# Shaping a nanobody against acyl-CoA thioesterase

The starting design is a nanobody that lies across the strands of its target, acyl-CoA thioesterase, and reaches the neighbouring loops. The structures and binding effects described here are all computed, and none of these binders has been made or assayed.

Target sequence: MIELEQEDPIPQGDLALQITALPRETNGFGDIFGGWLVAQMDLAGTAMASRVAGGRVATVAIDRMAFLVPVAVGAQLSFYTQTLEIGRSSIQMMVEVWSDDPLSSEWRKVTEAVFVFVAIDGSGRTRSVPPRAR

Starting nanobody: QVQLVESGGALVQPGGSLRLSCAASGFTVSNYLMRWYRQAPGKEREWVAGIVGVIRYASYEDSVKGRFTISRDDARNTVYLQMNSLKPEDTAVYYCAKMERGRGGPEPSYWGQGTQVTVSS

Backbone model:
């Protein structure tokens, strides 16, 4: 008999950003605008990728994105980043967005996507990601 | 208790196919980055493929891209590696790993016992 143990989902990675979804971020139907959410994910990923790269990065791809549940106005959003792979110049990162929905009291993942960043120098040219020293 | 049990390794001819399975217990595979690694005799263990997220984002080491496919059956809590167009250089013990967050990125936290794949004529 196979013993299956199911755990509640938990965020993976480092917390990079926490914000409240405000009314100004809604579309014409009163729902939080997906474009705004993607922008916040990119900001969260950029902040963490720049630490990995030790300087400037540029977003070069958003690879596979899922919008899992709508975001309510007033929701507390937490953005988690998980480094998936570091290439010579590239950083592949999962960005997860979790919501504490004030109406449902449920803590749940609302969006995930893979972002690809590249390390760049002061002129905007691609550079190597340095080895981590800590 | 976390367990990972690999199976499906065999002796096959070059050009053949195999499907490896990694049955997991003690955790839910869909909550974590899961990877396959392999270790050839006299070499260090190397990453082969990974799968993560609700979107089942798959990634591959360059030498297996296009030939290997990682997948996940969440109802069975099982990860698979479909290996096609096998070559002698694919000969190794294949390990499934549960990855957890580390300071420099994902780190393997648990390994299976491994399953032997041998590709020879």
């Amino acid at each position: 008999m196979i013993e299956l143990e199911q755990e509640d989902p938990i965020p993976q990675g480092d917390l990079a950003l926490q914000i409240t979804a405000l009314p100004r971020e809604t579309n014409g139907f009163g729902d939080i605008f997906g474009g705004w959410l993607v922008a916040q994910m990119d900001l969260a990923g950029t902040a963490m990728a720049s630490r990995v790269a030790g300087g400037r990065v540029a977003t070069v791809a958003i690879d596979r994105m899922a919008f899992l549940v709508p975001v309510a106005v007033g929701a507390q959003l937490s953005f988690y980043t998980q480094t998936l792979e570091i290439g010579r110049s590239s950083i592949q990162m999962m960005v997860e967005v979790w919501s504490d929905d004030p109406l449902s009291s449920e803590w749940r993942k609302v969006t995930e996507a893979v972002f690809v960043f590249v390390a760049i120098d002061g002129s905007g040219r691609t550079r190597s990601v340095p080895p981590r020293a800590r | 208790q976390v367990q990972l049990v690999e199976s499906g390794g065999a002796l096959v001819q070059p050009g053949g196919s195999l499907r490896l399975s990694c049955a997991a217990s003690g955790f839910t595979v869909s909550n974590y980055l899961m990877r396959w690694y392999r270790q050839a005799p006299g070499k260090e263990r190397e990453w082969v493929a990974g799968i993560v997220g609700v979107i089942r984002y798959a990634s591959y080491e360059d030498s297996v891209k296009g030939r290997f496919t990682i997948s996940r059956d969440d109802a069975r809590n099982t990860v698979y590696l479909q290996m096609n167009s096998l070559k002698p250089e694919d000969t190794a013990v294949y390990y499934c790993a549960k990855m957890e967050r580390g300071r420099g990125g994902p780190e393997p936290s648990y390994w299976g016992q491994g399953t032997q794949v041998t590709v020879s004529s």

Residues are numbered sequentially along each chain, not by an antibody scheme. Of the three binding loops, CDR1 meets target Glu7, Pro9, Gln12 and Leu84. CDR2 covers a patch around target Arg64, Leu84 and Glu112, while CDR3 touches target Gly13, Asp14 and Thr83. Each variant is compared with the reference, the best design so far, beginning with this one.

## Threonine 28 to serine

What does removing a methyl group from this CDR1 residue do? Predicted binding is essentially unchanged, so Thr28 stays. Serine keeps the hydroxyl and, like threonine, hydrogen-bonds to the backbone of target Glu7, suggesting that the methyl matters little.

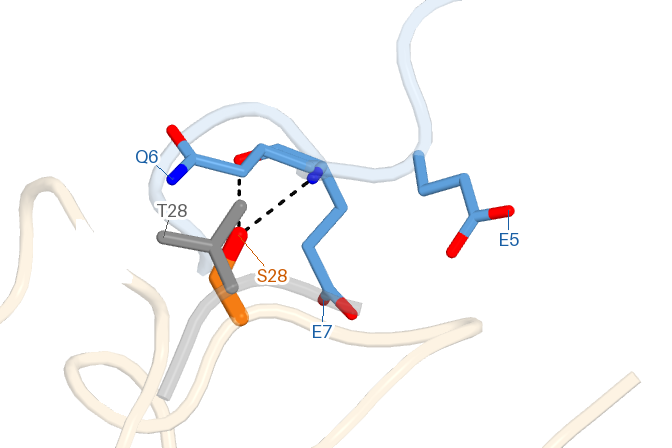
Threonine 28 to serine near target Glu7, with the old side chain gray, the new one orange and target residues blue. Here and below, any dashes link polar atoms that lie close in one sampled model; the text counts only contacts that most of the models share.

## Leucine 33 to isoleucine

Can an isomer stand in at this CDR1 position? Predicted affinity falls sharply, and leucine is retained. Leu33 rests against target Leu84, whereas the variant cannot be placed reliably on the target. Branching nearer the backbone may disturb the fit, but no contacts are available to confirm this.

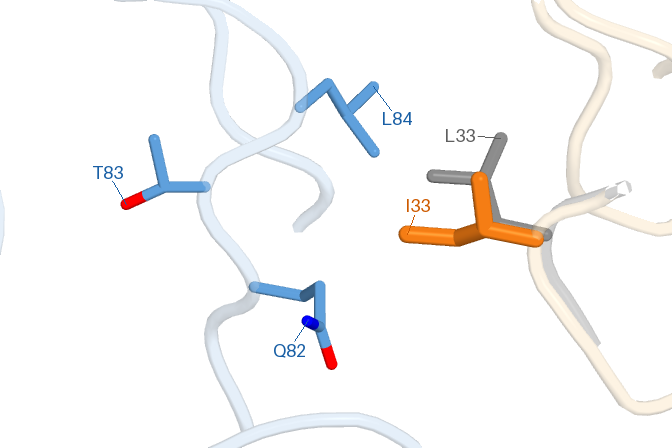
Leucine 33 to isoleucine beside target Gln82, Thr83 and Leu84.

## Glycine 53 to tyrosine

How does CDR2 respond to a ring here? Predicted binding is greatly reduced, and the reference stands. Gly53 only grazes target Met94 and Glu112, and with tyrosine no dependable binding arrangement emerges. The loop may need glycine's small size or backbone freedom.

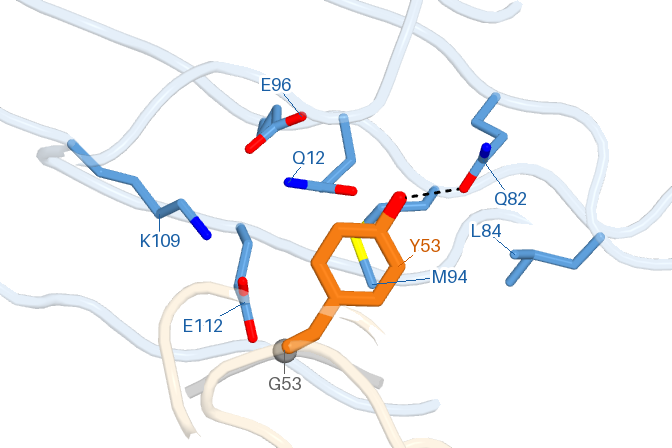
Glycine 53 to tyrosine among target Leu84, Met94, Glu96 and Glu112.

## Arginine 103 to asparagine

What follows when a short amide replaces a long, charged CDR3 side chain? Predicted affinity rises, and this variant becomes the reference. Arg103 has no lasting partner. Asn103 hydrogen-bonds to target Asp14 and Thr83 and to the backbone at Thr81 and Thr83, while nestling against Met48 and Gln82. An amide both donates and accepts hydrogen bonds, which probably suits this largely polar site.

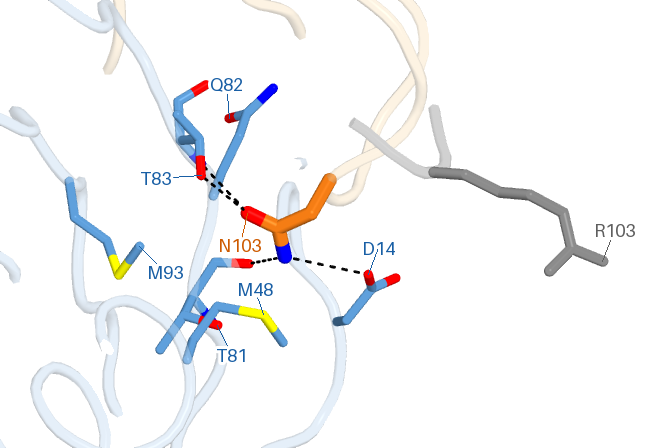
Arginine 103 to asparagine near target Asp14, Thr81 and Thr83, with the earlier binder overlaid on the variant.

## Asparagine 103 to leucine

How does a nonpolar residue of similar size compare? Predicted binding is reduced, so Asn103 remains. Leucine loses the hydrogen bonds to target Asp14, Thr81 and Thr83 and merely brushes Arg132. Size alone seems insufficient without polar atoms.

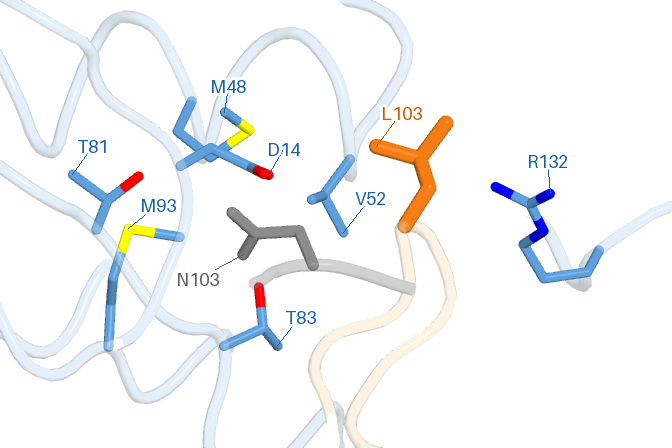
Asparagine 103 to leucine with target Asp14, Thr81, Thr83 and Arg132.

## Isoleucine 55 to lysine

What does a positive charge bring to this part of CDR2? Predicted affinity falls, and the substitution is dropped. Ile55 lies against target Arg64 and Glu112, hydrogen-bonding to both through its backbone. Lysine keeps the Glu112 contacts and reaches target Ala66 but loses Arg64, possibly because the like charges repel.

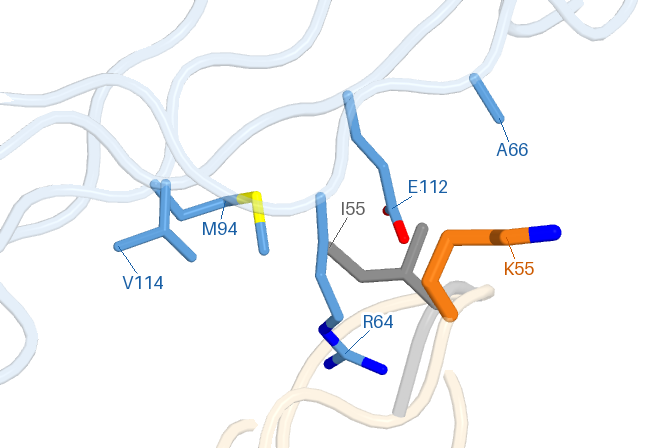
Isoleucine 55 to lysine beside target Arg64, Ala66 and Glu112.

## Phenylalanine 27 to threonine, threonine 28 to serine and tyrosine 57 to phenylalanine

How do these CDR1 and CDR2 substitutions fare together? They reduce predicted binding, and none is kept. Thr27 gains a hydrogen bond to target Glu7, which Phe27 hardly reaches, while Ser28 still bonds to Glu7 but no longer leans on it. Phe57 stays against target Asp63, Leu84 and Val114 but lacks tyrosine's hydrogen bonds to Asp63 and Gln92. Serine alone is neutral in the starting design, so suspicion falls on the other substitutions, whose effects cannot be separated.

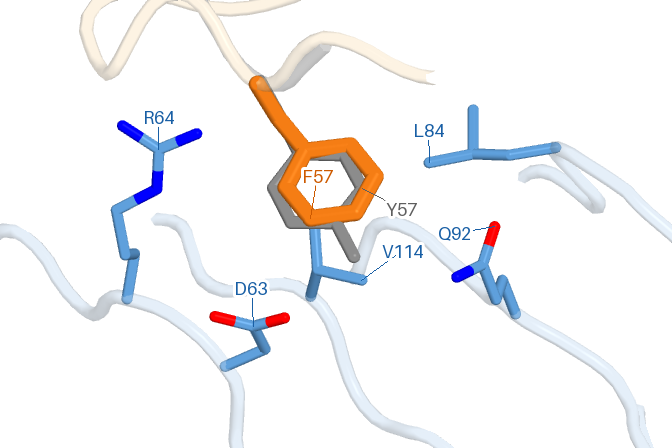
Tyrosine 57 to phenylalanine among target Asp63, Leu84, Gln92 and Val114.

## Asparagine 103 to tyrosine

Can a ring bearing a hydroxyl serve in place of this CDR3 amide? Predicted affinity falls steeply, leaving Asn103 in place. The hydrogen bonds to target Asp14, Thr81 and Thr83 vanish, and tyrosine only skims Val52. Like arginine and leucine, it apparently cannot put polar groups where the short amide does.

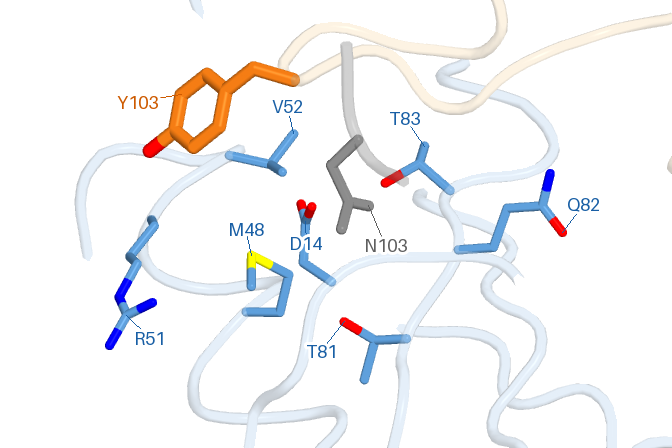
Asparagine 103 to tyrosine with target Asp14, Val52, Thr81 and Thr83.

## Phenylalanine 27 to arginine

What happens when CDR1 trades a ring for a charge? Predicted binding is reduced, and phenylalanine stays. Arginine turns a faint contact with target Glu7 into a salt bridge. However, binder Thr28 and Asn31 lose their hydrogen bonds to the target backbone at Glu7 and Asp8. Phe27 may help hold CDR1 in shape, a role that could outweigh an added charge pair.

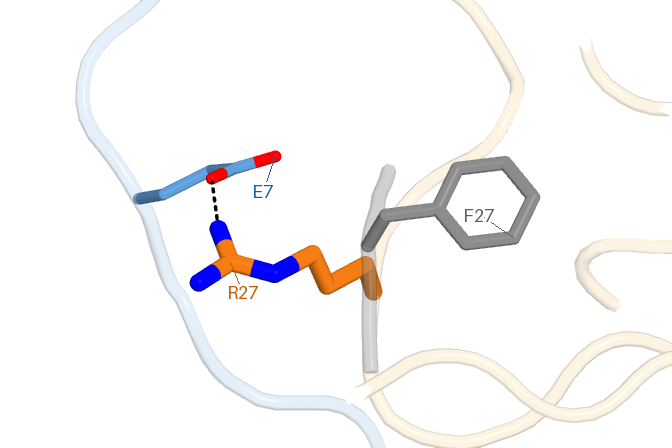
Phenylalanine 27 to arginine beside target Glu7.

## Arginine 101 to tyrosine

How does an aromatic side chain fare at this CDR3 position? Predicted affinity falls, so the reference holds. Arg101 hydrogen-bonds to the backbone of target Pro11 and lies along Gln12. Tyrosine settles instead against target Gly13, Asp14 and Gln82, while binder Asn31 and Gly102 lose hydrogen bonds. The ring's packing may come at its neighbours' expense.

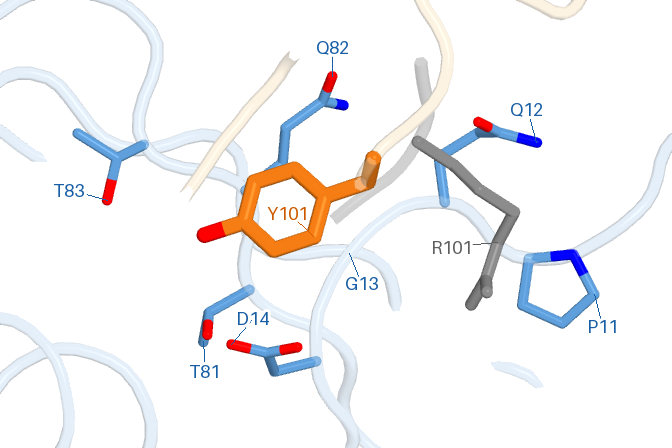
Arginine 101 to tyrosine near target Pro11, Gln12, Asp14 and Gln82.

## Glycine 105 to arginine

What comes of giving this CDR3 glycine a long side chain? Predicted binding is improved, and Arg105 joins Asn103 in the reference. Glycine makes no consistent contact, whereas arginine lies against target Ile86 and hydrogen-bonds to the backbone of Pro130. Its hydrocarbon stem and polar tip suit those partners, although replacing glycine might also help by stiffening the loop.

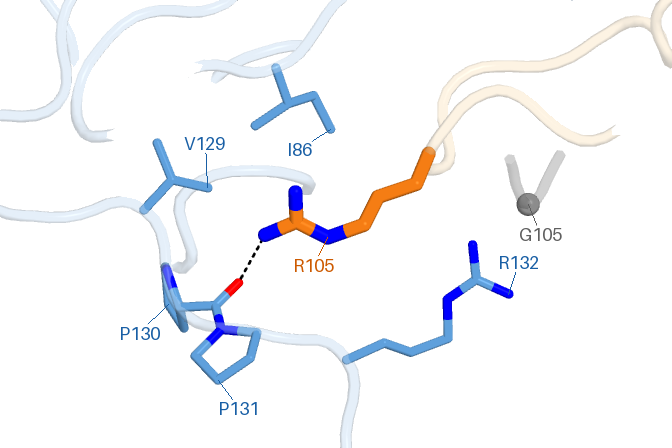
Glycine 105 to arginine near target Ile86 and Pro130, with the earlier binder overlaid on the variant.

## Valine 52 to tyrosine

Does a larger side chain at this CDR2 position make a difference? Predicted binding is about the same, and the reference keeps valine. Val52 touches target Leu84. Tyrosine also reaches target Gln12, Met94 and Glu96, hydrogen-bonding to Glu96 and the Gln12 backbone. The contacts do not explain why no gain follows.

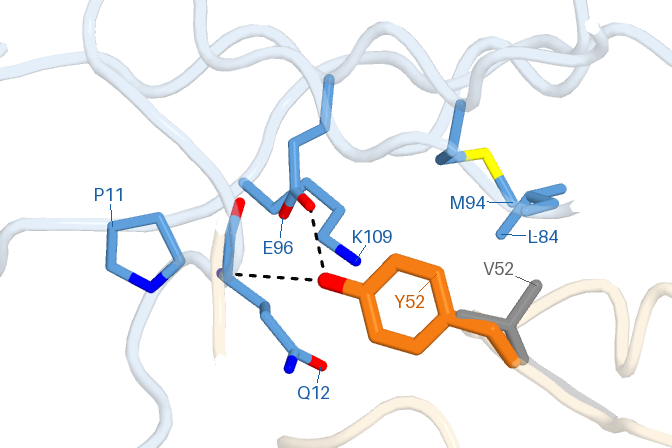
Valine 52 to tyrosine among target Gln12, Leu84, Met94 and Glu96.

## Valine 52 to tryptophan

What about a double ring at the same position? A large fall in predicted affinity leaves the reference as it is. Like tyrosine, tryptophan extends beyond target Leu84 to Gln12, Met94 and Glu96, but it forms no hydrogen bonds, and binder Ile55 loses touch with Met94. It may be too bulky, or may cover polar groups without satisfying them.

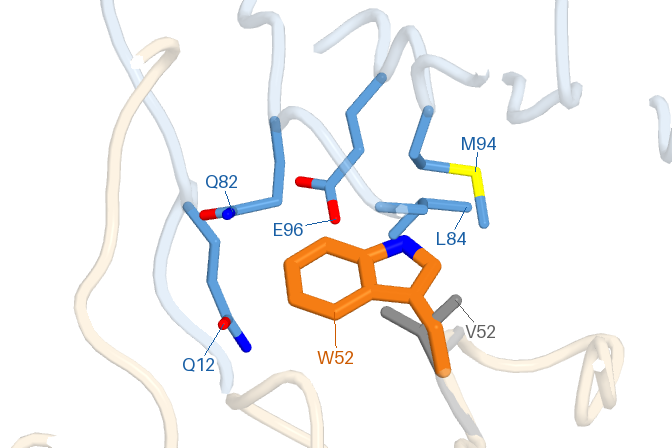
Valine 52 to tryptophan among target Gln12, Leu84, Met94 and Glu96.

## Valine 52 to tyrosine, isoleucine 55 to leucine and arginine 101 to glycine

What is the joint effect of these CDR2 and CDR3 substitutions? Predicted affinity rises, and all three enter the reference. Tyr52 keeps valine's contact with target Leu84, adds Gln12 and Met94, and hydrogen-bonds to Glu96. Leu55 preserves the backbone hydrogen bonds to target Arg64 and Glu112, while trading packing against Met94 and Glu112 for Ala66. Gly101 only grazes target Gly13, where arginine rests, and binder Asn103 regains a backbone hydrogen bond to target Asp14.

Tyrosine alone is neutral, so the gain appears to need at least one of its companions, but no single substitution can take the credit.

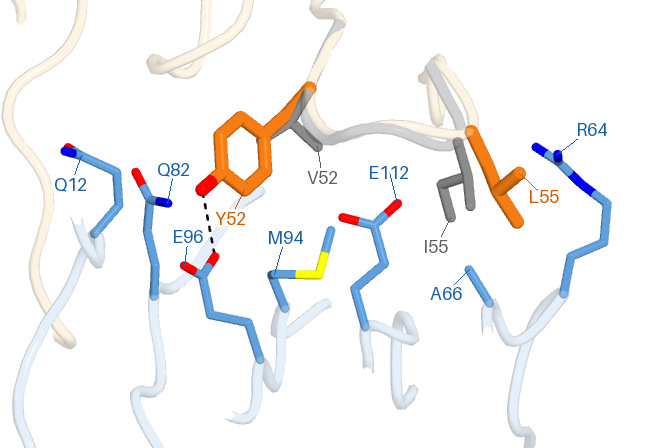
Isoleucine 55 to leucine and valine 52 to tyrosine with target Gln12, Arg64, Ala66, Glu96 and Glu112.

## Proline 106 to valine

Is another small nonpolar residue equivalent here in CDR3? Predicted binding is strongly reduced, so proline is kept. Pro106 sits against target Thr83 and Leu84, but valine retains only Thr83. Hydrogen bonds from binder Gly102 to target Thr83 and from binder Asn103 to target Asp14 disappear, as does the salt bridge between binder Arg35 and target Glu85. Proline's rigid ring probably organizes the loop.

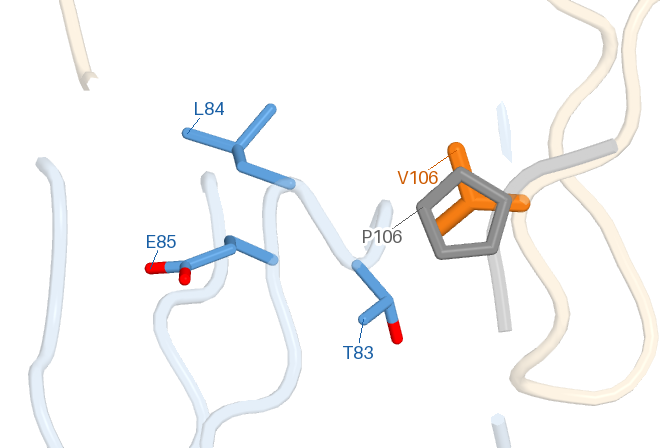
Proline 106 to valine beside target Thr83, Leu84 and Glu85.

## Arginine 105 to valine

What does a short, uncharged side chain do at this CDR3 position? It leaves predicted binding roughly unchanged, and Arg105 stays. Valine has only glancing contact with target Ile86 and no hydrogen bond to Pro130. Arginine's contacts therefore look dispensable, and its advantage over glycine may come from restricting the backbone.

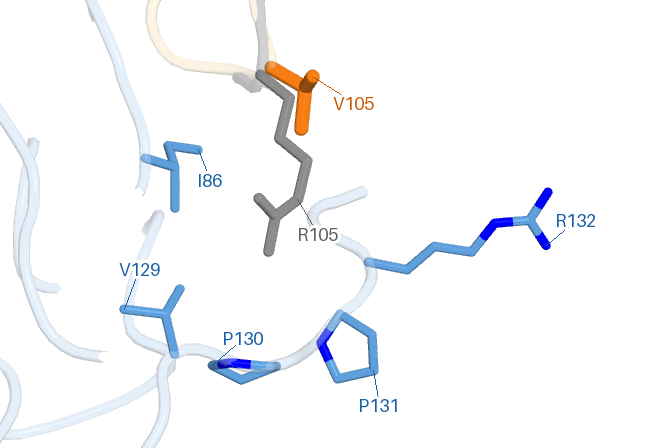
Arginine 105 to valine near target Ile86 and Pro130.

## Valine 54 to phenylalanine

How does more hydrophobic bulk affect this CDR2 position? Predicted affinity falls, and valine remains. Both residues touch target Leu68 and hydrogen-bond through their backbone to Glu112, but only valine also fits snugly against Glu112. The site seems to favor a compact shape.

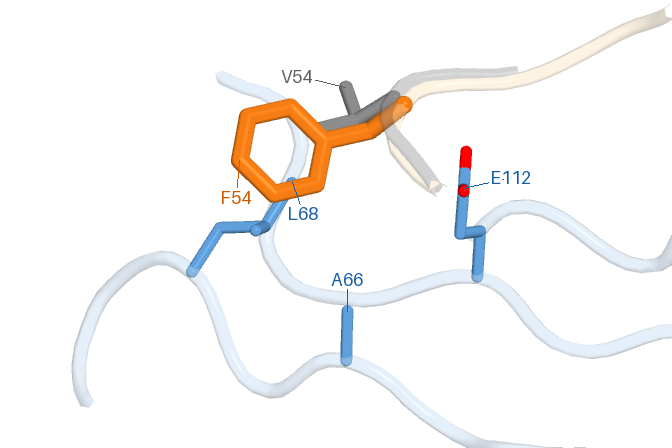
Valine 54 to phenylalanine beside target Ala66, Leu68 and Glu112.

## The resulting design

The best design overall carries Tyr52, Leu55, Gly101, Asn103 and Arg105. Its predicted binding is greatly improved over the start, and its interface is modelled with confidence.

Final nanobody: QVQLVESGGALVQPGGSLRLSCAASGFTVSNYLMRWYRQAPGKEREWVAGIYGVLRYASYEDSVKGRFTISRDDARNTVYLQMNSLKPEDTAVYYCAKMEGGNGRPEPSYWGQGTQVTVSS

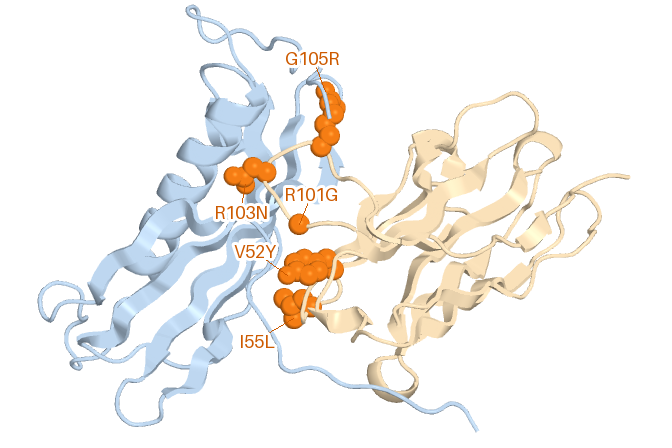
The whole final complex, with the target pale blue, the binder pale orange and side chains that differ from the start as orange spheres.

## What this target wants from a binder

In CDR3, the predictions favor a short amide at binder position 103, where it hydrogen-bonds with target Asp14, Thr81 and Thr83, and proline at 106. Position 105 accepts arginine or valine about equally.

In CDR2, they favor glycine at 53 and compact valine at 54. A branched nonpolar residue suits 55, whose backbone engages target Arg64 and Glu112. Tyr52, Leu55 and CDR3's Gly101 are supported as a set, and Tyr57 is worth keeping, though its role is never isolated. In CDR1, the preferences are leucine at 33 against target Leu84, phenylalanine at 27, and either threonine or serine at 28.

The predictions argue against tryptophan at 52, the aromatic rings tried at 53, 54, 101 and 103, and positive charge at 27 or 55. Even mild substitutions at 33 and 106 are costly. Added contacts alone do not ensure higher predicted affinity, particularly when neighbouring hydrogen bonds are lost.